The target was the protein translocase subunit SecB from Halanaerobium, or possibly one domain of it. Its site lay mostly on strands, where aromatic Trp53 and Phe80 sat among charged residues such as Lys17, Asp46 and, in a loop, Glu49.

Target sequence: MKNDITSNFYFDNYIIKKIDLDFNQNFESKDPVNLEFDLDINTSIDQQEHTGWTRLDILIWDEAEKNNYPFTLSMQILGFFSADEDMKADDFLTMCKYNGASILFPFLRSAVADVTKSANITPLTLPLINVKKFIDDKSQ

Starting nanobody: QVQLVESGGALVQPGGSLRLSCAASGFTLRIFPVRWYRQAPGKEREWVAGMRAGSDSTSYEDSVKGRFTISRDDARNTVYLQMNSLKPEDTAVYYCNVFDPDNYWGQGTQVTVSS

Predicted complex (target, then binder):
């Protein structure tokens, strides 16, 4: 492996911090239901240790009974990142946001599909997202 | 219920050694970044040593490099701080901490280095 292709930004670990699946027992199966979800991001760094965490929160089909969705699913994925000593704090924070989200989202997509499959539901697969646009929109 | 409990603090003579323990319950330490901090009377809490999430990678504050060693025992879900060549300026309450959104701290253990 060439040292030139390795980064000075590291993905150390992740955990699915919360899974909450709540069925709508009153769901009326009349028309196809489009996938609706909200995605959010929070990040923090510690400059002394050059460590950071990023959390993605997803809420799929909020208020399922009110909106006649088959269920509501919320999940939180938490990732841990680190950097070499010479990375500036602003650069590290930016990497935790953009690169962190890009690294975590595929794991979140897999977890959503696995959870719905385990609940004997047709596996729900999240679409690809424009990570840069997602982060930029949250910054406003 | 998440808990961090430090132990091993004592009175020790300059040049002595001491090993602190931080036992975690309610979560798996290896998943998270773990660190030791210390606070001397009348001073702000300062970082001493850390271990990255999911790995054995360690880092140290300059004044303790070569004297202190952080380590983790995954089977016991415990992190240690081995302190050698202790100096009076190492006198402080030592805390362990996990860096995550909840940012849990232990209650601390007193280390006193005095002749």
């Amino acid at each position: 492996m060439k040292n030139d292709i390795t980064s000075n930004f590291y993905f150390d670990n992740y955990i699915i911090k919360k899974i909450d699946l709540d069925f709508n027992q009153n769901f009326e199966s009349k028309d196809p239901v489009n996938l609706e979800f909200d995605l959010d991001i929070n990040t923090s760094i510690d400059q002394q240790e050059h460590t950071g965490w990023t959390r993605l929160d997803i809420l799929i089909w909020d208020e399922a009974e009110k909106n006649n969705y088959p269920f509501t699913l919320s999940m939180q994925i938490l990732g841990f990142f680190s950097a070499d000593e010479d990375m500036k704090a602003d650069d590290f924070l930016t990497m935790c946001k953009y690169n962190g989200a890009s690294i975590l989202f595929p794991f979140l997509r897999s977890a959503v599909a696995d959870v719905t499959k385990s609940a004997n539901i047709t596996p729900l697969t999240l679409p690809l997202i424009n990570v840069k646009k997602f982060i930029d929109d949250k910054s406003q | 219920q998440v808990q961090l409990v430090e132990s091993g603090g004592a009175l020790v003579q300059p040049g002595g050694s001491l090993r602190l323990s931080c036992a975690a319950s309610g979560f798996t330490l290896r998943i998270f970044p773990v660190r030791w901090y210390r606070q001397a009377p009348g001073k702000e809490r300062e970082w001493v040593a850390g271990m990255r999430a999911g790995s054995d990678s360690t880092s140290y504050e300059d004044s303790v490099k070569g004297r202190f060693t952080i380590s983790r025992d995954d089977a016991r879900n415990t992190v240690y701080l081995q302190m050698n060549s202790l100096k009076p300026e190492d006198t402080a309450v030592y805390y362990c901490n996990v860096f995550d959104p909840d940012n849990y701290w232990g209650q601390g253990t007193q280390v006193t280095v005095s002749s």

Numbering runs sequentially along each chain, without an antibody scheme. Every structure and binding outcome described here was predicted by computation, not measured.

At the start, the binder's Phe32, Pro33 and Ala53 gathered around target Phe80. Its CDR3 reached target Trp53 through Phe99 and Pro101, and Lys17 through Asp100 and Asp102. Binder Arg35, Tyr37 and Trp47 engaged the acidic Asp46/Glu49 patch. This design was the first baseline.

Round 1 tried Ile31→Val/Ala53→Leu/Phe99→Tyr, for a large predicted loss. Tyr99 stayed against the target's Ser44–Asp46 and Thr51–Trp53 stretches and added hydrogen bonds, while Leu53 reached target Asp12. However, Val31 lacked the backbone hydrogen bond to target Asn13, and binder Tyr37 lost its bond to Asp46. Burying a hydroxyl, or placing leucine beside an acid, may have cost more than the new contacts returned.

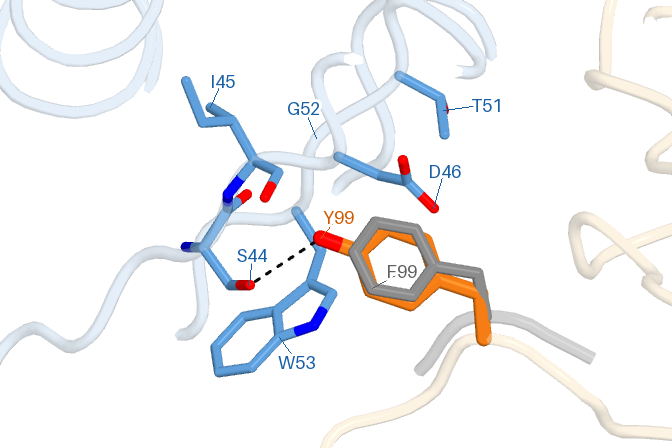
Phe99→Tyr beside target Ser44–Asp46 and Thr51–Trp53, with the old side chain gray, the new one orange and target residues blue. Dashes in these pictures mark polar contacts in a single prediction; some don't hold up in repeat predictions, and the text doesn't count them.

In round 2, Gly54→Pro/Phe99→Val was strongly disfavored by the calculation, and the binder could not be placed reliably. Gly54 had only grazed target Asp12 and Asn13, but proline could have strained CDR2. Valine was probably too short to cover the surface under Phe99.

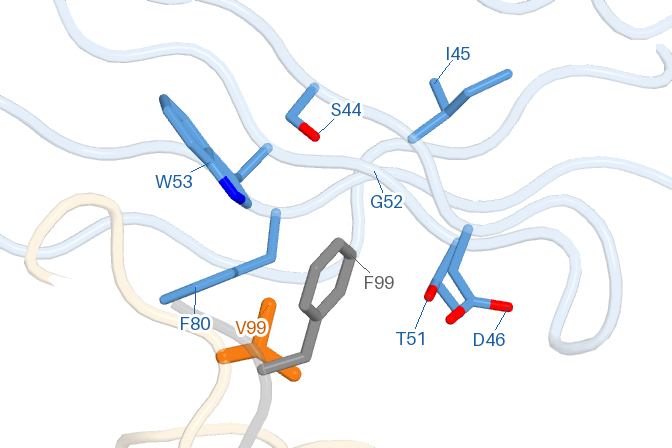
Phe99→Val with target Ser44–Asp46, Thr51–Trp53 and Phe80.

Round 3, Arg52→Ile/Ala53→Phe/Pro101→Ile, had a sharply negative predicted effect and left the binding orientation uncertain. Isoleucine could not supply Arg52's hydrogen bond to target Ser82, and phenylalanine may have crowded target Phe80. The proline resting on target Trp53 and Leu78 was also gone.

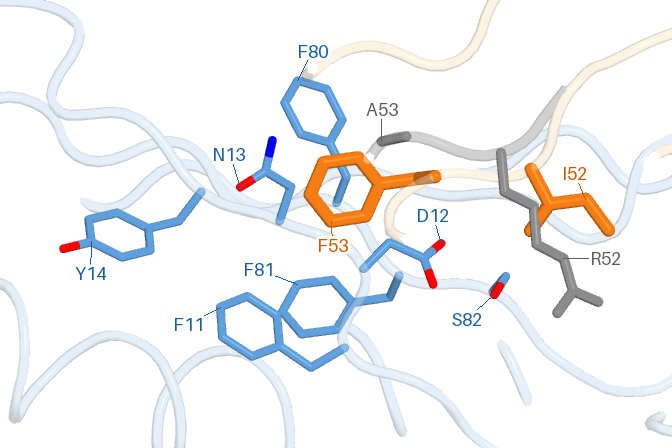
Arg52→Ile/Ala53→Phe, overlaid on the earlier design's pose, near target Phe11–Tyr14 and Phe80–Ser82.

Pro33→Asn/Phe99→Gln/Asp100→Leu, in round 4, brought a large predicted loss. No dependable complex emerged. The changes put polar amides where nonpolar rings had met target Phe80 and Trp53, and removed a charge paired with target Lys17, plausibly mismatching both kinds of surface.

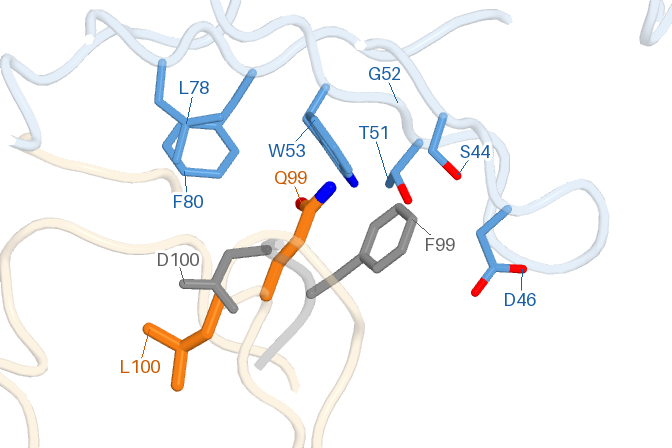
Phe99→Gln/Asp100→Leu near target Trp53, Leu78 and Phe80.

For round 5, Gly54→Tyr/Asp100→Glu, the predicted effect was negative. Glu100 preserved the salt bridge to target Lys17 and the contact with Phe80, whereas Tyr54 found no lasting partner. Binder Ile31 and Arg52 lost their hydrogen bonds to target Asn13 and Ser82, suggesting that the loops had shifted.

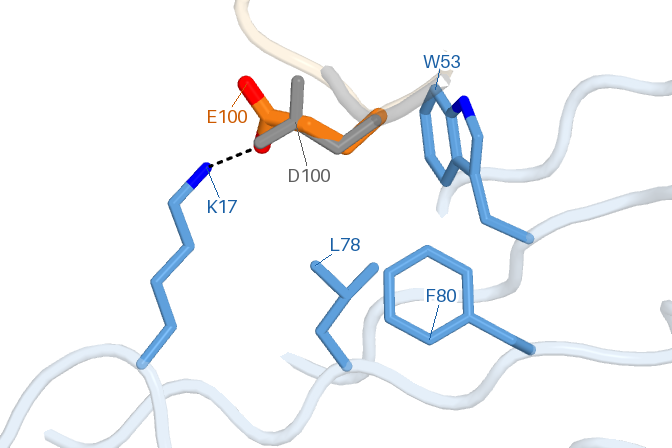
Asp100→Glu with target Lys17, Trp53, Leu78 and Phe80.

Round 6 introduced Arg52→Lys/Ala53→Pro, which the calculation disfavored. Lysine still touched target Ser82 but lacked arginine's hydrogen bond there and its contact with Asp12, so positive charge alone did not appear to reproduce arginine's role. Pro53 stayed on target Phe80, while binder Ile31 lost its bond to Asn13.

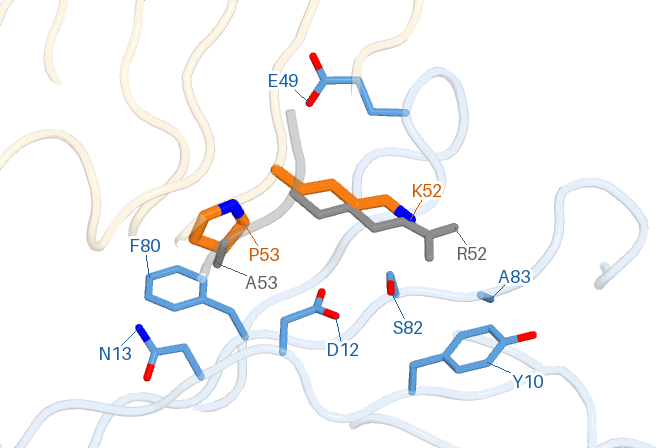
Arg52→Lys/Ala53→Pro near target Asp12, Asn13, Phe80 and Ser82.

With Pro33→Phe/Pro101→Glu, round 7 gave a heavy predicted loss and no trustworthy placement. The prolines had rested on target Phe80 and on Trp53 and Leu78, respectively. Replacing them may have loosened both loops while bringing a charge onto a hydrophobic patch.

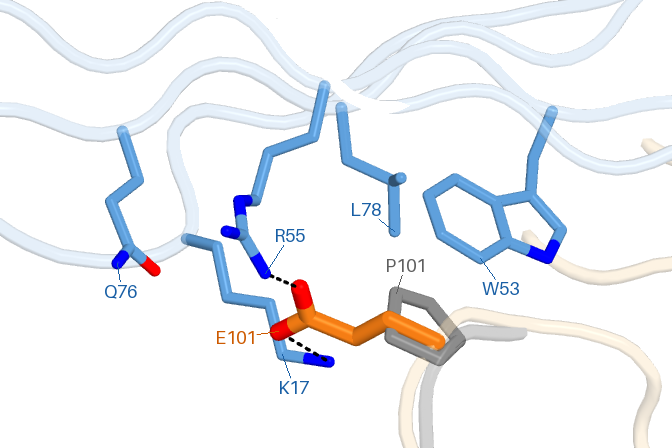
Pro101→Glu near target Lys17, Trp53, Arg55 and Leu78.

Round 8 tried Ile31→Asn/Phe32→Tyr/Ser59→Arg, for a predicted gain. Asn31 kept the backbone bond to target Asn13 and the contact with Ile15, and Tyr32 now spanned target Ile15 and Phe80. Ser59 had made no stable contact, but the longer Arg59 lay against target Glu49 and His50 and hydrogen-bonded to the Glu49 backbone. A positive side chain plausibly suited this acidic loop, though the changes were not tested separately. All three entered the baseline.

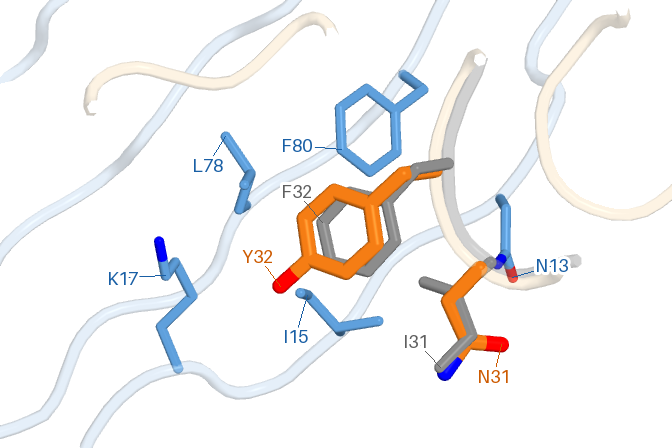
Ile31→Asn/Phe32→Tyr near target Asn13, Ile15 and Phe80.

The calculation disfavored round 9, Tyr32→Leu/Gly54→His. Leucine held on to target Phe80 but no longer reached Ile15, as the longer aromatic side chain had. His54 gained a contact with target Asn13, while binder Tyr37 lost its bond to Asp46.

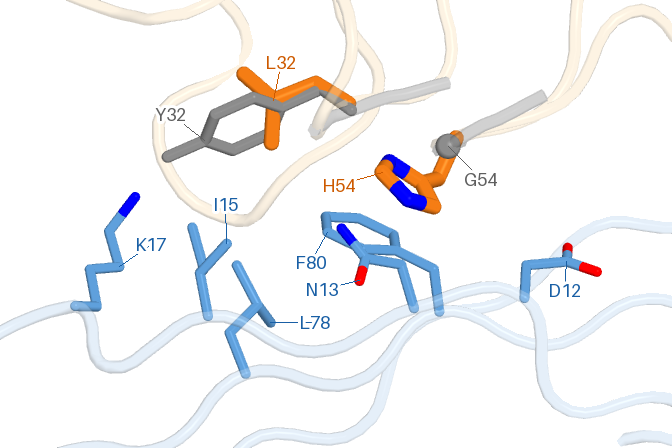
Tyr32→Leu/Gly54→His near target Asp12, Asn13, Ile15 and Phe80.

In round 10, Asn31→Phe/Arg59→Ser/Phe99→Pro had a strongly negative predicted effect. Phe31 kept the same contacts as asparagine, but Ser59 merely brushed target Glu49, and Pro99 left the surface around target Trp53. Binder Asp100 also lost its salt bridge to Lys17, perhaps because the adjacent proline reshaped CDR3.

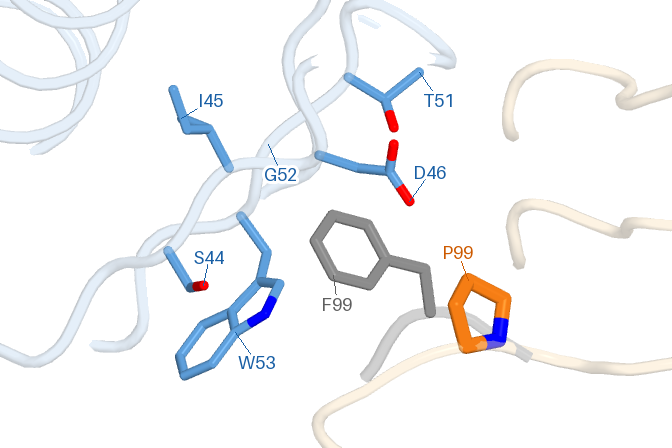
Phe99→Pro with target Ser44–Asp46 and Thr51–Trp53.

Round 11, Arg52→Gln/Asp102→Leu, produced a large predicted loss. Glutamine hardly reached target Ser82, against which arginine had packed. Leu102 gave up the salt bridge to target Lys17 and found no substitute. Both changes removed a charge lying near an opposite one on the target, a likely cost.

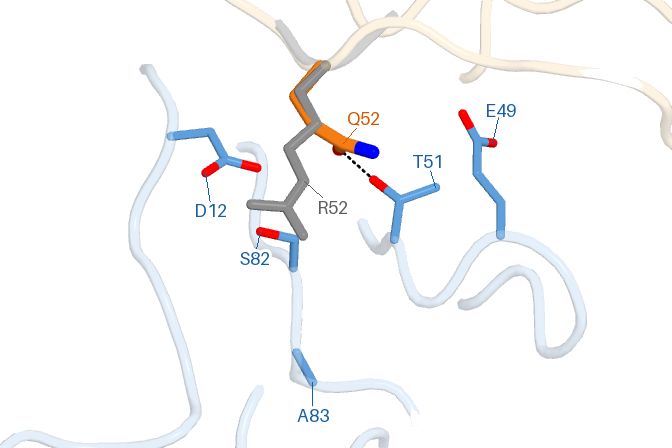
Arg52→Gln near target Asp12, Ser82 and Ala83.

Gly54→Lys/Phe99→Ile, in round 12, was disfavored by the calculation. Lys54 touched target Asn13, but Ile99 retained only target Trp53 from phenylalanine's broad footprint. Binder Asn31 also slipped off target Ile15.

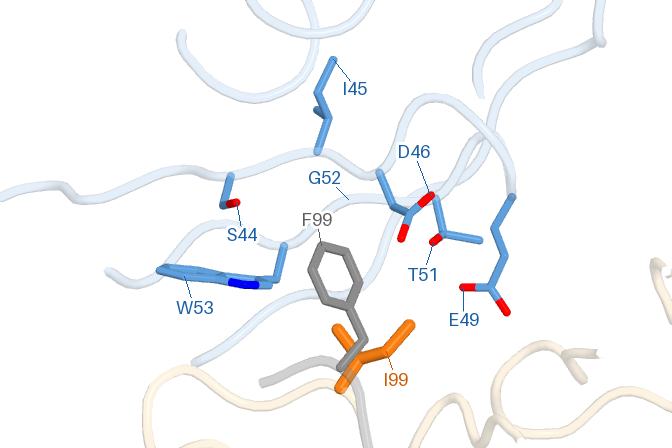
Phe99→Ile near target Ser44–Asp46 and Thr51–Trp53.

Round 13 introduced Gly54→Ala/Phe99→Leu, which the calculation favored. Ala54 added a contact with target Asn13. Leu99 covered less than phenylalanine, keeping target Gly52 and Trp53, and binder Arg35 and Tyr37 lost their bonds to Asp46. The contacts alone did not explain the gain. Alanine may have steadied CDR2, and leucine, branching farther from the backbone, may have fitted better than isoleucine. Both changes joined the baseline.

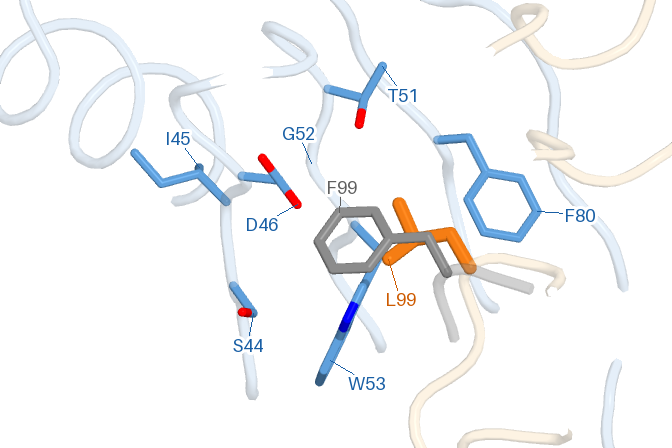
Phe99→Leu with target Ser44–Asp46, Thr51–Trp53 and Phe80.

For round 14, Pro33→Gly/Arg59→Ser/Asp102→Tyr, the predicted loss was large, and the complex could not be modelled with confidence. In the baseline, Arg59 bonded to the backbone of target Glu49, His50 and Ala83, probably beyond serine's reach. The proline on target Phe80 and an acid paired with Lys17 were removed as well.

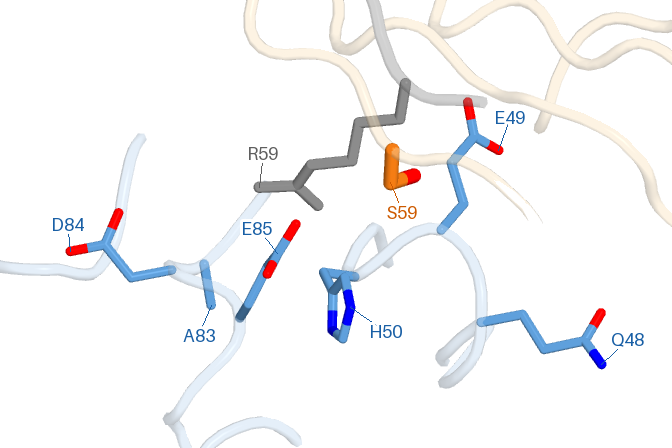
Arg59→Ser near target Gln48–His50 and Ala83–Glu85.

Round 15 tried Asn31→Ile/Tyr32→Pro/Leu99→Phe, with a negative predicted effect. Phe99 recovered its broad footprint, but Ile31 lacked the bond to target Asn13, and Pro32 lost target Ile15. Binder Arg59 gained a salt bridge to target Glu85 while losing its bonds to the Glu49 and His50 backbone. Wider coverage at position 99 was not enough in this combination.

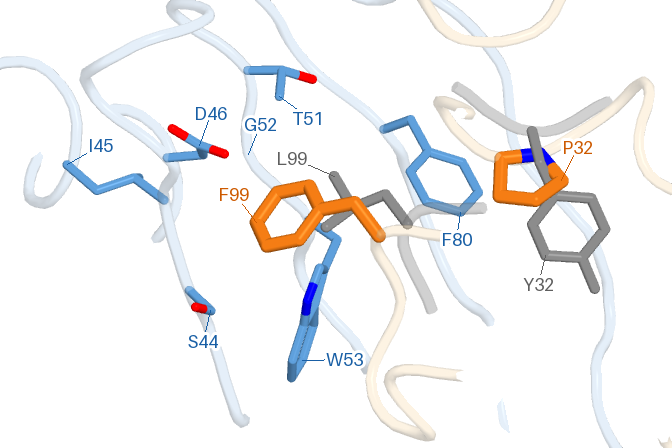
Leu99→Phe/Tyr32→Pro near target Ser44–Asp46, Thr51–Trp53 and Phe80.

Tyr32→His/Arg35→Tyr/Ala53→Pro, in round 16, gave a predicted loss. His32 no longer reached target Ile15, and Tyr35 traded the salt bridge to target Glu49 for a hydrogen bond to Thr51. Pro53 moved from target Phe80 toward Asp12 and Asn13, while binder Arg52 and Ala54 lost contacts, suggesting a displaced CDR2.

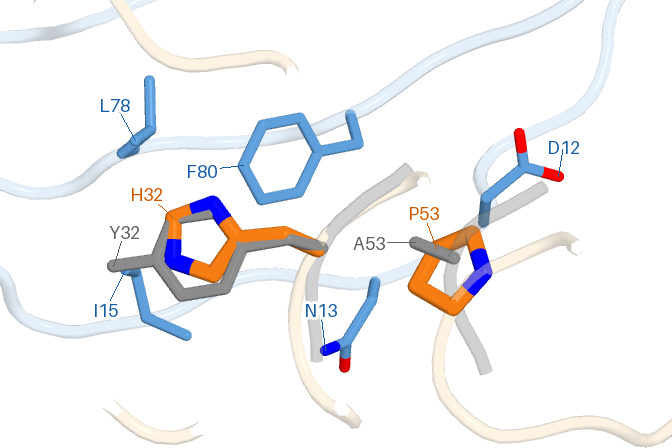
Ala53→Pro/Tyr32→His near target Asp12, Asn13, Ile15 and Phe80.

In round 17, Asn31→Asp/Leu99→Val was disfavored by the calculation. Asp31 kept asparagine's contacts, but the shorter Val99 only skimmed target Trp53 and Phe80, probably leaving hydrophobic surface poorly covered. Binder Arg35 regained its salt bridge to target Asp46, while Arg59 lost its bond to His50.

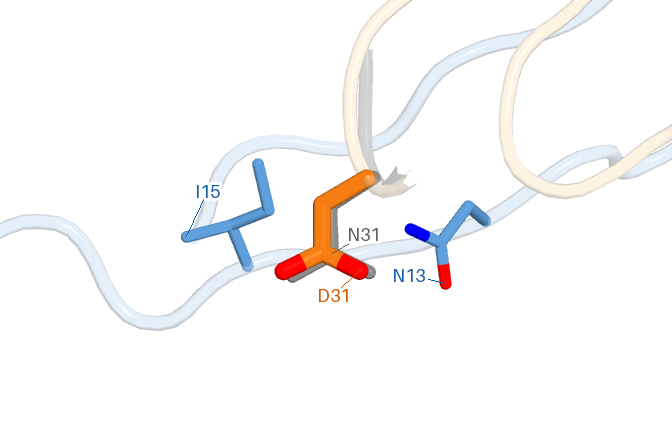
Asn31→Asp beside target Asn13 and Ile15.

The best design overall came from round 13 and carried Ile31→Asn/Phe32→Tyr/Gly54→Ala/Ser59→Arg/Phe99→Leu. It was favored over the start by the calculation, with moderate confidence in its predicted interface.

Final sequence: QVQLVESGGALVQPGGSLRLSCAASGFTLRNYPVRWYRQAPGKEREWVAGMRAASDSTRYEDSVKGRFTISRDDARNTVYLQMNSLKPEDTAVYYCNVLDPDNYWGQGTQVTVSS

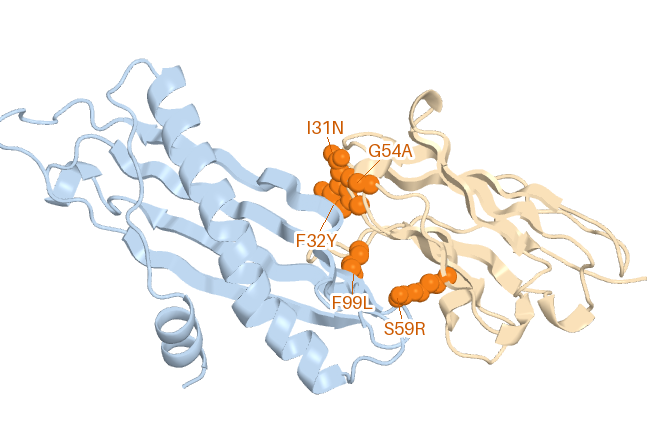
The final complex, with the target pale blue, the binder pale orange and side chains that differ from the start as orange spheres.

Because changes always came in groups, the preferences at single positions remain inferences. For this target, the predictions favored a nonpolar core: binder Tyr32 across target Ile15 and Phe80, compact Pro33 and Ala53 against Phe80, and Leu99 and Pro101 on Trp53. Around it they favored complementary charges, with binder Asp100 and Asp102 at target Lys17, and Arg35 and Arg59 at the Glu49 loop, supported by framework Tyr37 and Trp47. Binder Arg52 served target Asp12 and Ser82, while a small Ala54 and the backbone bond from residue 31 engaged Asn13.

The predictions argued against polar, β-branched or proline residues at binder position 99, bulky residues at 53 or 54, shorter side chains at 32, and replacing the interface prolines, arginines or CDR3 acids with different chemistry. They favored keeping this arrangement intact over simply adding contacts.